The target is the regulatory protein RecX.

Target sequence: MVIPLANLSFMAFGRQRVSRTPLDRDQLMEYALKSLGARMQSVRDLRRKLIDRAEPGPSGAEAVDWVLAKLQELRYLSDDRFAADFTRLRQENRSFGRRRVQQDLQAKGIASEVIQTTLDEAYEGVDEQALVRQHLERRRIPPPTDEKSTARVLRRLTAAGFSSKAIFAVLRSLKSGEQALDRAEADASDDLA

Starting minibinder sequence: SEKKEEIKEKLKEYVEKLKKDYEEMLEEGEEISVEDAREDAEDELEYAFNQAASEAGASDLLYDDEMQEVFEELLEELKEFIKEKSQ

A model of the two together, with the target as the first chain:
């Protein structure tokens, strides 16, 4: 991951990158279409890319806004579609739970209403305990046996987006260290405000 | 800038926790490939970045160029640690 920044810097070490001419509105549209063809993006992600290539200041911002509005009108750019596809990929490729995908969508600048509608549909009728078990199996996470491993597994499952209730239910069913689980559960209840 | 420092410090703390966790996993004899350990670490650090920015009320900083560089440097540090400890 450090390599991508170094690669970008390597490609742009010359003064030509720093001095390149800002893109006008038509060039911004072409750039945006090429970017969308390469990967899906939220409106906020694409806006950031366009601002970077546009003329600094109000006229550039106006051009970017025009391009984004046009792309949304033409259905090339849609946060609803982005959220649905992003959620599906995070579920399928990362085995993430609802809370993690919500966090990730918020970080992409998706509006709360879109997030809630997307997640309500994607996680409708889903057994969260089954998801926790699936995550443990796919990531080859062994049942914890002591206080250190319990804390570690709890953090990993929390970061993956599962509720404390589902996590503890699953870990207890795997006959994990019960004293460590009791202590961890008490601490989690204190944090549930 | 004050919020940037707050987020940076939380990320540094989380990186140290992840390093300790990896050492403990190795001591416990967990069989995990370097590639899987690095991927898991990246997922957790992304979570920590999002969490820290949200707690600071500054989720827009997730898009900030400086904060992105900080994240990538810390992630590379963590990935190098995992590689070195696995050898």
């Amino acid at each position: 991951m450090v390599i991508p920044l170094a690669n970008l810097s390597f490609m742009a070490f010359g003064r030509q990158r720093v001095s390149r001419t800002p893109l006008d509105r038509d060039q911004l549209m072409e750039y945006a279409l090429k970017s969308l063809g390469a990967r899906m993006q939220s409106v906020r992600d694409l806006r950031r890319k366009l601002i970077d290539r546009a003329e600094p200041g109000p006229s550039g911002a106006e051009a970017v806004d025009w391009v984004l509005a046009k792309l949304q009108e033409l259905r090339y750019l849609s946060d609803d579609r982005f959220a649905a596809d992003f959620t599906r990929l995070r579920q399928e490729n990362r085995s993430f739970g609802r809370r993690r995908v919500q966090q990730d969508l918020q970080a992409k600048g998706i509006a709360s209403e879109v997030i809630q509608t997307t997640l309500d549909e994607a996680y409708e009728g889903v057994d969260e305990q089954a998801l926790v078990r699936q995550h443990l199996e796919r990531r080859r996470i062994p049942p914890p046996t002591d206080e250190k491993s319990t804390a570690r597994v709890l953090r990993r499952l929390t970061a993956a987006g599962f509720s404390s209730k589902a996590i503890f239910a699953v870990l207890r069913s795997l006959k994990s260290g019960e004293q460590a689980l009791d202590r961890a559960e008490a601490d989690a209840s204190d944090d549930l405000a | 800038s004050e919020k940037k420092e707050e987020i940076k410090e939380k990320l540094k703390e989380y990186v140290e926790k992840l390093k300790k966790d990896y050492e403990e996993m190795l001591e416990e004899g967990e069989e995990i490939s370097v590639e899987d350990a690095r991927e898991d670490a990246e997922d957790e650090l992304e979570y920590a970045f999002n969490q820290a920015a949200s707690e600071a009320g500054a989720s827009d900083l997730l898009y900030d160029d400086e904060m992105q560089e900080v994240f990538e440097e810390l992630l590379e540090e963590l990935k190098e640690f995992i590689k070195e400890k696995s050898q």

All structures and binding effects described here are computed, not measured.

## Trial 1: Ile32Met

Ile32Met, in the loop after the binder's first helix, makes predicted binding weaker. The isoleucine has no steady contact with RecX, and the methionine only grazes the target's Arg140, Ile141 and Arg156. Trading a branched side chain for a flexible one may unsettle the loop while gaining little at the interface. The starting sequence remains the working design.

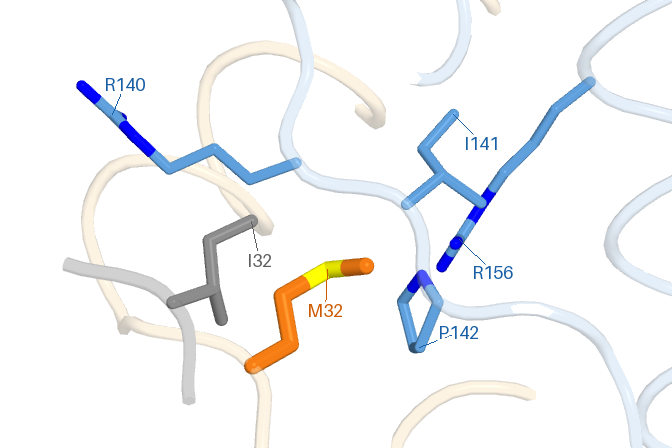
Ile32Met, with the old side chain in gray, the new one in orange, and target residues Arg140, Ile141, Pro142 and Arg156 in blue. These views use one predicted model apiece and draw its polar contacts as dashes; the text goes by what most predictions agree on, which may be fewer bonds.

## Trial 2: Gln68Lys

With Gln68Lys in helix 4, the binder is predicted to grip the target about the same. The glutamine has no lasting partner, while the lysine puts a positive charge near the target's Arg48. Elsewhere, binder Asp36 loses its salt bridge to target Arg140. Neither change seems to cost much, and the edit is not kept.

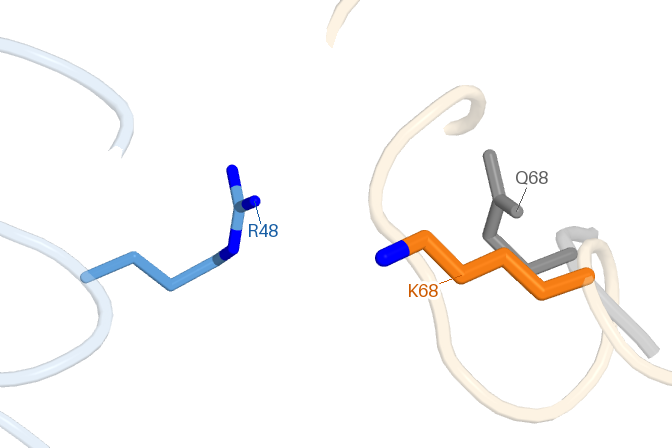
Gln68Lys with the target's Arg48.

## Trial 3: Glu76Asp

Next to the working design, the Glu76Asp variant is expected to bind about equally well. This helix 4 edit shortens the side chain and preserves its charge. Neither version makes steady contact with RecX, which probably explains the indifference. Glu76 stays.

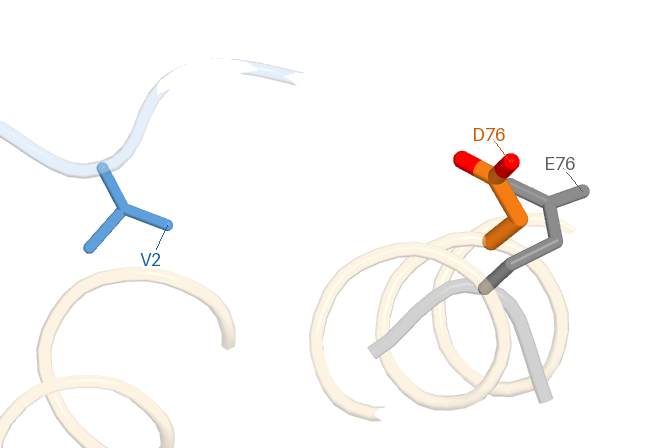
Glu76Asp with the target's Val2.

## Trial 4: Ile32Met, Glu42Gln and Gln68Lys

Combining Ile32Met, Glu42Gln and Gln68Lys in the binder weakens modelled binding. None of the original residues has a steady target contact. Now Met32 brushes the target's Arg156, Gln42 in helix 2 skims its Val2 and Ile3, and Lys68 again sits near its like-charged Arg48. Given the single edits, Met32 is the likeliest cause, though the effect of Gln42 cannot be separated. All three are dropped.

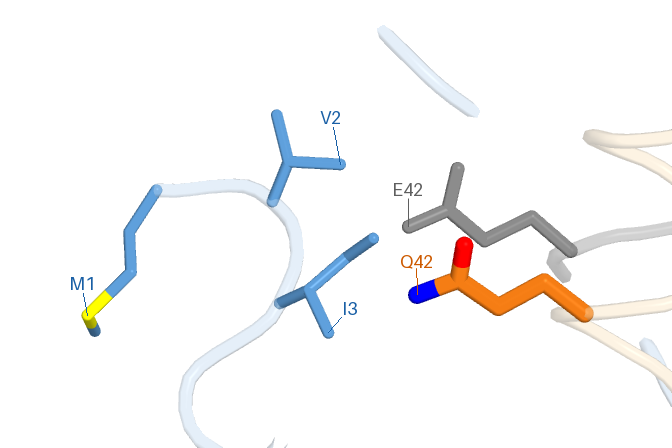
Glu42Gln with the target's Met1, Val2 and Ile3.

## Trial 5: Glu24Asp

Once Glu24Asp is in place, the binder's hold on the target is predicted to tighten. In helix 1, Glu24 forms a salt bridge with the target's Arg152. The aspartate, one carbon shorter, instead rests against the target's Lys148 and pairs with its charge.

Binder residues Glu28 and Glu30 already bridge to Arg152, so the gain plausibly comes from engaging another positive group. It comes even though binder Lys20 now lies near Lys148 and binder Asp36 loses its bridge to target Arg140. Asp24 joins the working design.

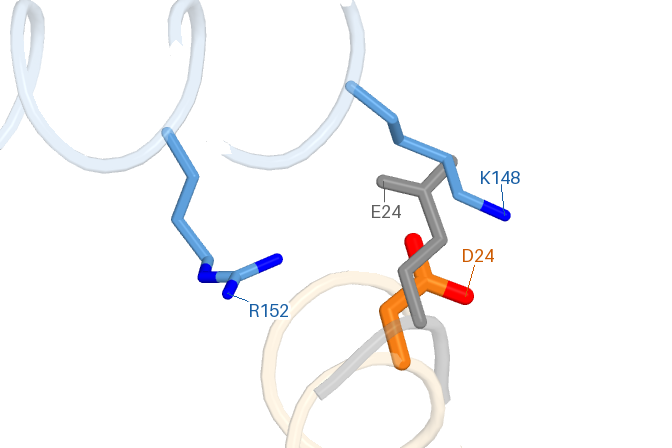
Glu24Asp with the target's Lys148 and Arg152.

## Trial 6: Lys17Ile, Tyr63Gln and Glu72Gln

Together, Lys17Ile, Tyr63Gln and Glu72Gln make computed binding stronger. In helix 1, Lys17 lies against the target's Arg155, bringing like charges together. Isoleucine preserves that contact without the repulsion.

In helix 3, Tyr63 leans on the target's Arg44, Arg48 and Ala107 and hydrogen-bonds to the Ala107 backbone. Glutamine keeps that bond and the arginine contacts, and adds hydrogen bonding with Arg48. Position 72, in helix 4, has no steady contact before or after.

Charge relief and new hydrogen bonds are both reasonable explanations, but neither is tested alone. All three edits carry forward.

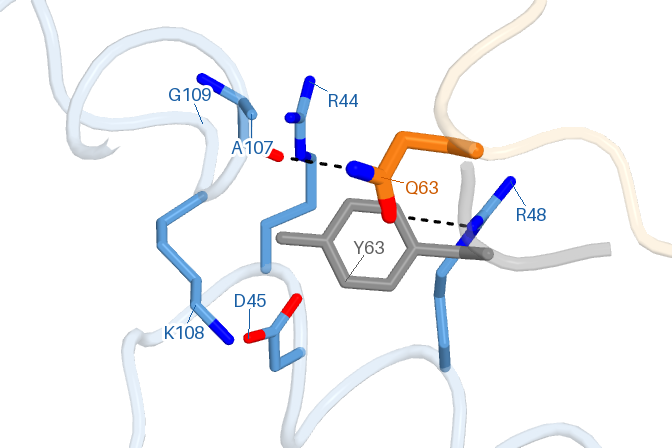
Tyr63Gln with the target's Arg44, Arg48, Ala107 and their neighbors.

## Trial 7: Gln68Lys

With Gln68Lys, the updated binder has about the same predicted grip. This time neither glutamine nor lysine engages RecX steadily, suggesting that position 68 contributes little. Binder Asn50 loses a hydrogen bond to target Gln103, gained in the previous trial, at no evident cost. The working design keeps Gln68.

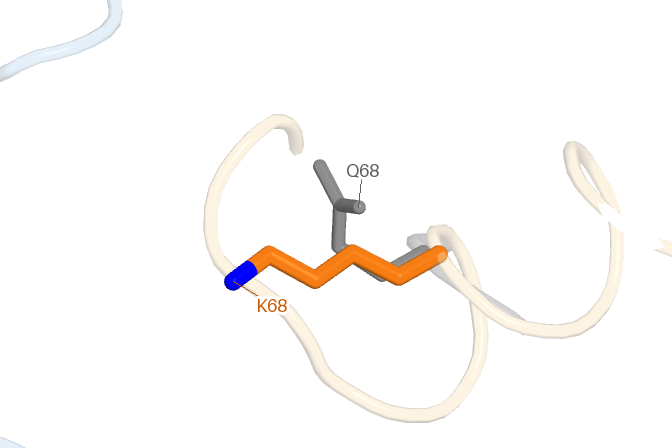
Gln68Lys, with no target residue near enough to draw.

## Trial 8: Asp21Asn, Met25Glu and Glu46Gln

Compared with the working design, the variant carrying Asp21Asn, Met25Glu and Glu46Gln is predicted to bind far worse. In helix 1, Asp21 touches the target's Arg152 and bridges to its Arg155, whereas neutral Asn21 merely lies against Arg155. In helix 2, Gln46 gives up the salt bridge to target Arg100 and makes only glancing contacts.

Glu25 retains methionine's contact with Arg152 and adds bridges to target Arg155 and Arg156, and the binder's Asp43 and Glu44 gain bridges too. Where the charges sit may therefore matter more than how many pairs form, though no single edit can be blamed. The set is discarded.

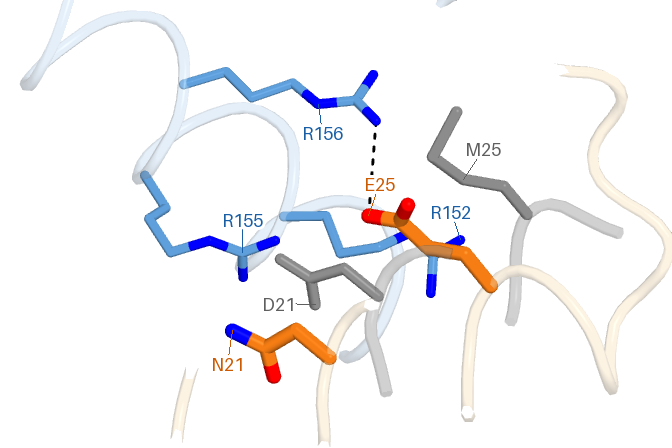
Met25Glu and Asp21Asn with the target's Arg152, Arg155 and Arg156.

## Trial 9: Lys20Glu, Asp40Glu and Asn50Met

Introducing Lys20Glu, Asp40Glu and Asn50Met leaves modelled binding essentially as it is. Position 20, in helix 1, has no steady partner with either charge. In helix 2, Asp40 bridges to the target's Arg94, Arg139 and Arg156; the longer glutamate keeps the Arg139 bridge and rests against Arg156.

Met50 loses asparagine's hydrogen bond to target Gln103 but lies along both that residue and target Arg100. Added packing may offset the lost polar contacts. None of the edits is kept.

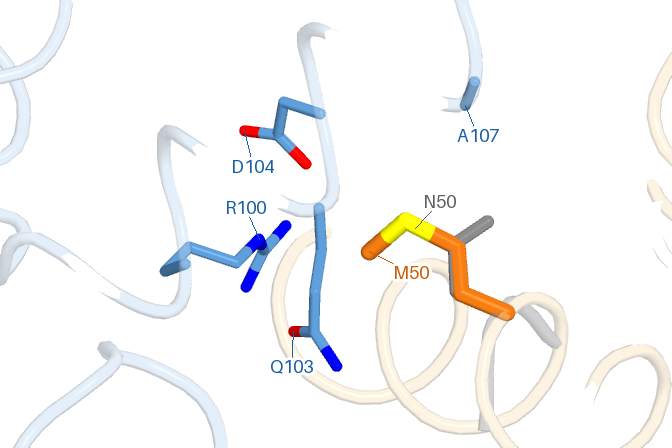
Asn50Met with the target's Arg100, Gln103, Asp104 and Ala107.

## Trial 10: Lys20Glu, Ser33Thr and Glu44Leu

With Lys20Glu, Ser33Thr and Glu44Leu present, the binder's hold is expected to stay about level. Position 20 and loop position 33 make no lasting target contact in either form. In helix 2, Glu44 sits against the target's Arg156, and leucine reaches both Arg155 and Arg156. Arginine's carbon stem can accept a nonpolar neighbor, which may be why losing this acid is tolerated. The working design is unchanged.

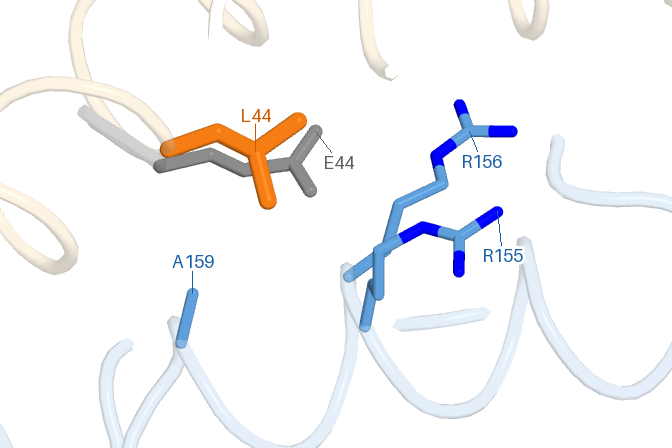
Glu44Leu with the target's Arg155, Arg156 and Ala159.

## Trial 11: Asp21Glu, Glu28Asp and Glu46Asp

Asp21Glu, Glu28Asp and Glu46Asp together make predicted binding much weaker. Each edit preserves its charge and its salt bridge to the target: position 21 with Arg155, 28 with Arg152, and 46 with Arg100. Asp28, in helix 1, even escapes the like charge of target Asp146, although Asp46 now sits near target Asp104.

That new repulsion could hurt, as could strain from the altered side-chain lengths, but the contacts do not fully explain so large a drop. The edits are set aside.

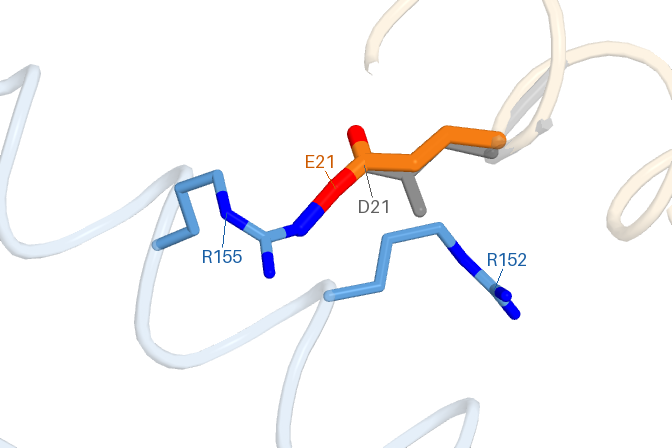
Asp21Glu with the target's Arg152 and Arg155.

## Trial 12: Ile32Met

With Ile32Met added to the current working design, the modelled grip is worse. Isoleucine still has no steady target contact, and methionine only brushes the target's Arg139 and Arg156. The echo of trial 1 suggests that Ile32 helps shape the binder's own loop, something target contacts alone cannot confirm. Ile32 stays.

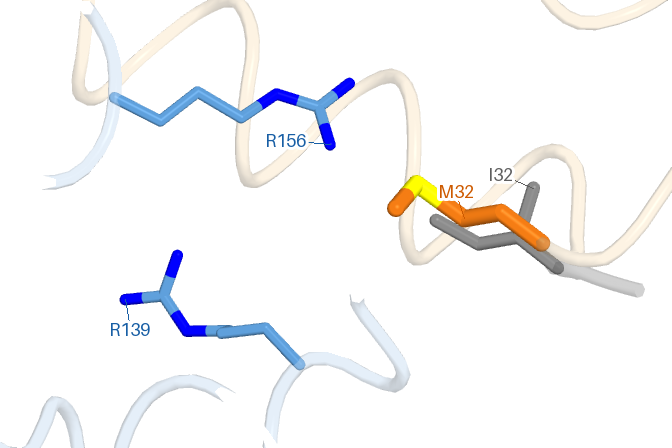
Ile32Met with the target's Arg139 and Arg156.

## Trial 13: Tyr14Met

Next to the working design, the Tyr14Met variant is computed to bind about equally well. In helix 1, the tyrosine only just reaches the target's Arg155, while methionine settles against it. Binder Ile17 loses its own contact with that arginine, so one nonpolar partner may simply replace another. Tyr14 is retained.

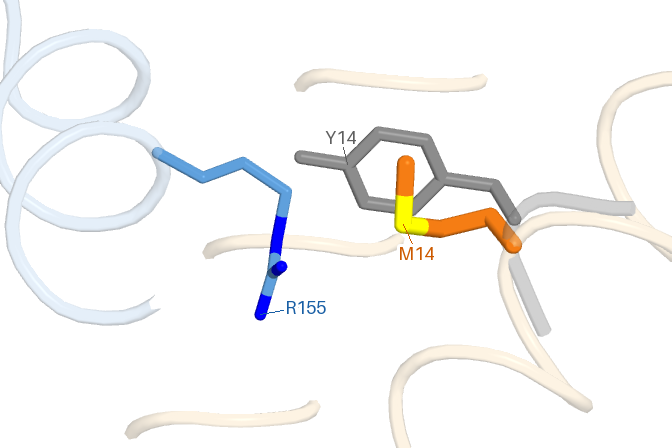
Tyr14Met with the target's Arg155.

## Trial 14: Glu44Trp

Glu44Trp in the binder weakens predicted binding. Tryptophan lies against the target's Arg156, as glutamate does, and some contacts appear elsewhere, so the contacts offer no clear cause. Since leucine is tolerated here in trial 10, albeit alongside other edits, the bulky, rigid ring seems a likelier problem than the missing charge. Glu44 stays.

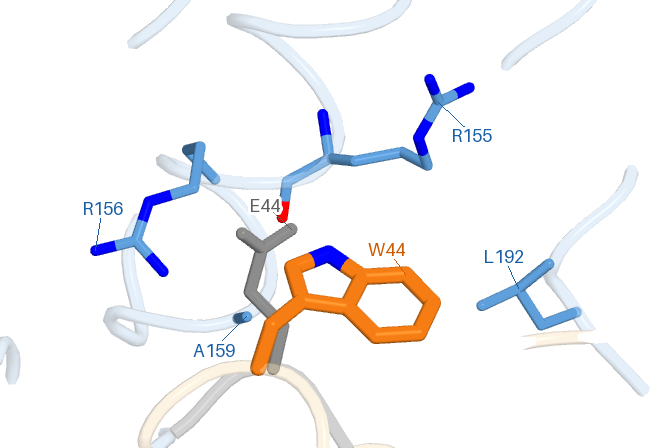
Glu44Trp with the target's Arg155, Arg156, Ala159 and Leu192.

## Trial 15: Asp21Glu, Glu28Asp and Asn50Ala

When Asp21Glu, Glu28Asp and Asn50Ala are present, the binder's hold is predicted to loosen sharply. Glu21 keeps aspartate's contact with target Arg152 and its bridge to target Arg155. The shortened Asp28 loses its bridge to Arg152 and hardly reaches it. Ala50 still touches target Gln103 but has no side-chain group to hydrogen-bond with it.

This trial and trial 11 share Asp21Glu and Glu28Asp, casting suspicion on that pair without isolating either. None of these edits carries forward.

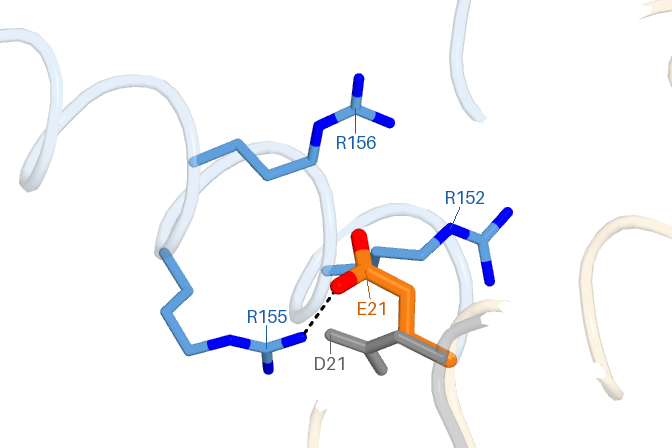
Asp21Glu with the target's Arg152, Arg155 and Arg156.

## The resulting design

The best design carries Lys17Ile, Glu24Asp, Tyr63Gln and Glu72Gln. It is predicted to bind far better than the starting sequence, and its interface is modelled with confidence.

Final sequence: SEKKEEIKEKLKEYVEILKKDYEDMLEEGEEISVEDAREDAEDELEYAFNQAASEAGASDLLQDDEMQEVFQELLEELKEFIKEKSQ

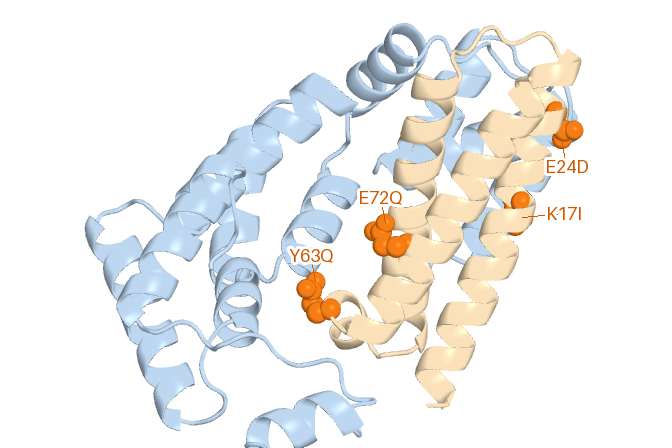
The final complex, with RecX in pale blue, the binder in pale orange, and the side chains changed from the start as orange spheres.

## What RecX wants from a binder

The predictions favor well-placed acids against this arginine-rich surface. In and just after binder helix 1, Asp21 pairs with target Arg155, Asp24 with target Lys148, and Glu28 and Glu30 with target Arg152. Along binder helix 2, Glu39, Asp40, Asp43 and Glu46 cover the target's Arg94, Arg100, Arg139 and Arg156.

Around those charges, the favored design uses uncharged side chains. Nonpolar Ile17 and Met25 lie against target Arg155 and Arg152, Tyr47 against target Gln103 and Ala159, and Leu62 against target Ala107. Polar Gln63 hydrogen-bonds with target Arg48 and the Ala107 backbone. Ile17 and Gln63 are supported only as part of a set with Gln72.

The models tolerate the single edits tried at binder positions 14, 68 and 76, but disfavor methionine at 32 and tryptophan at 44. The largest predicted losses come from combinations that neutralize or resize acids among positions 21, 28 and 46, so the safer choice there is to preserve both charge and length.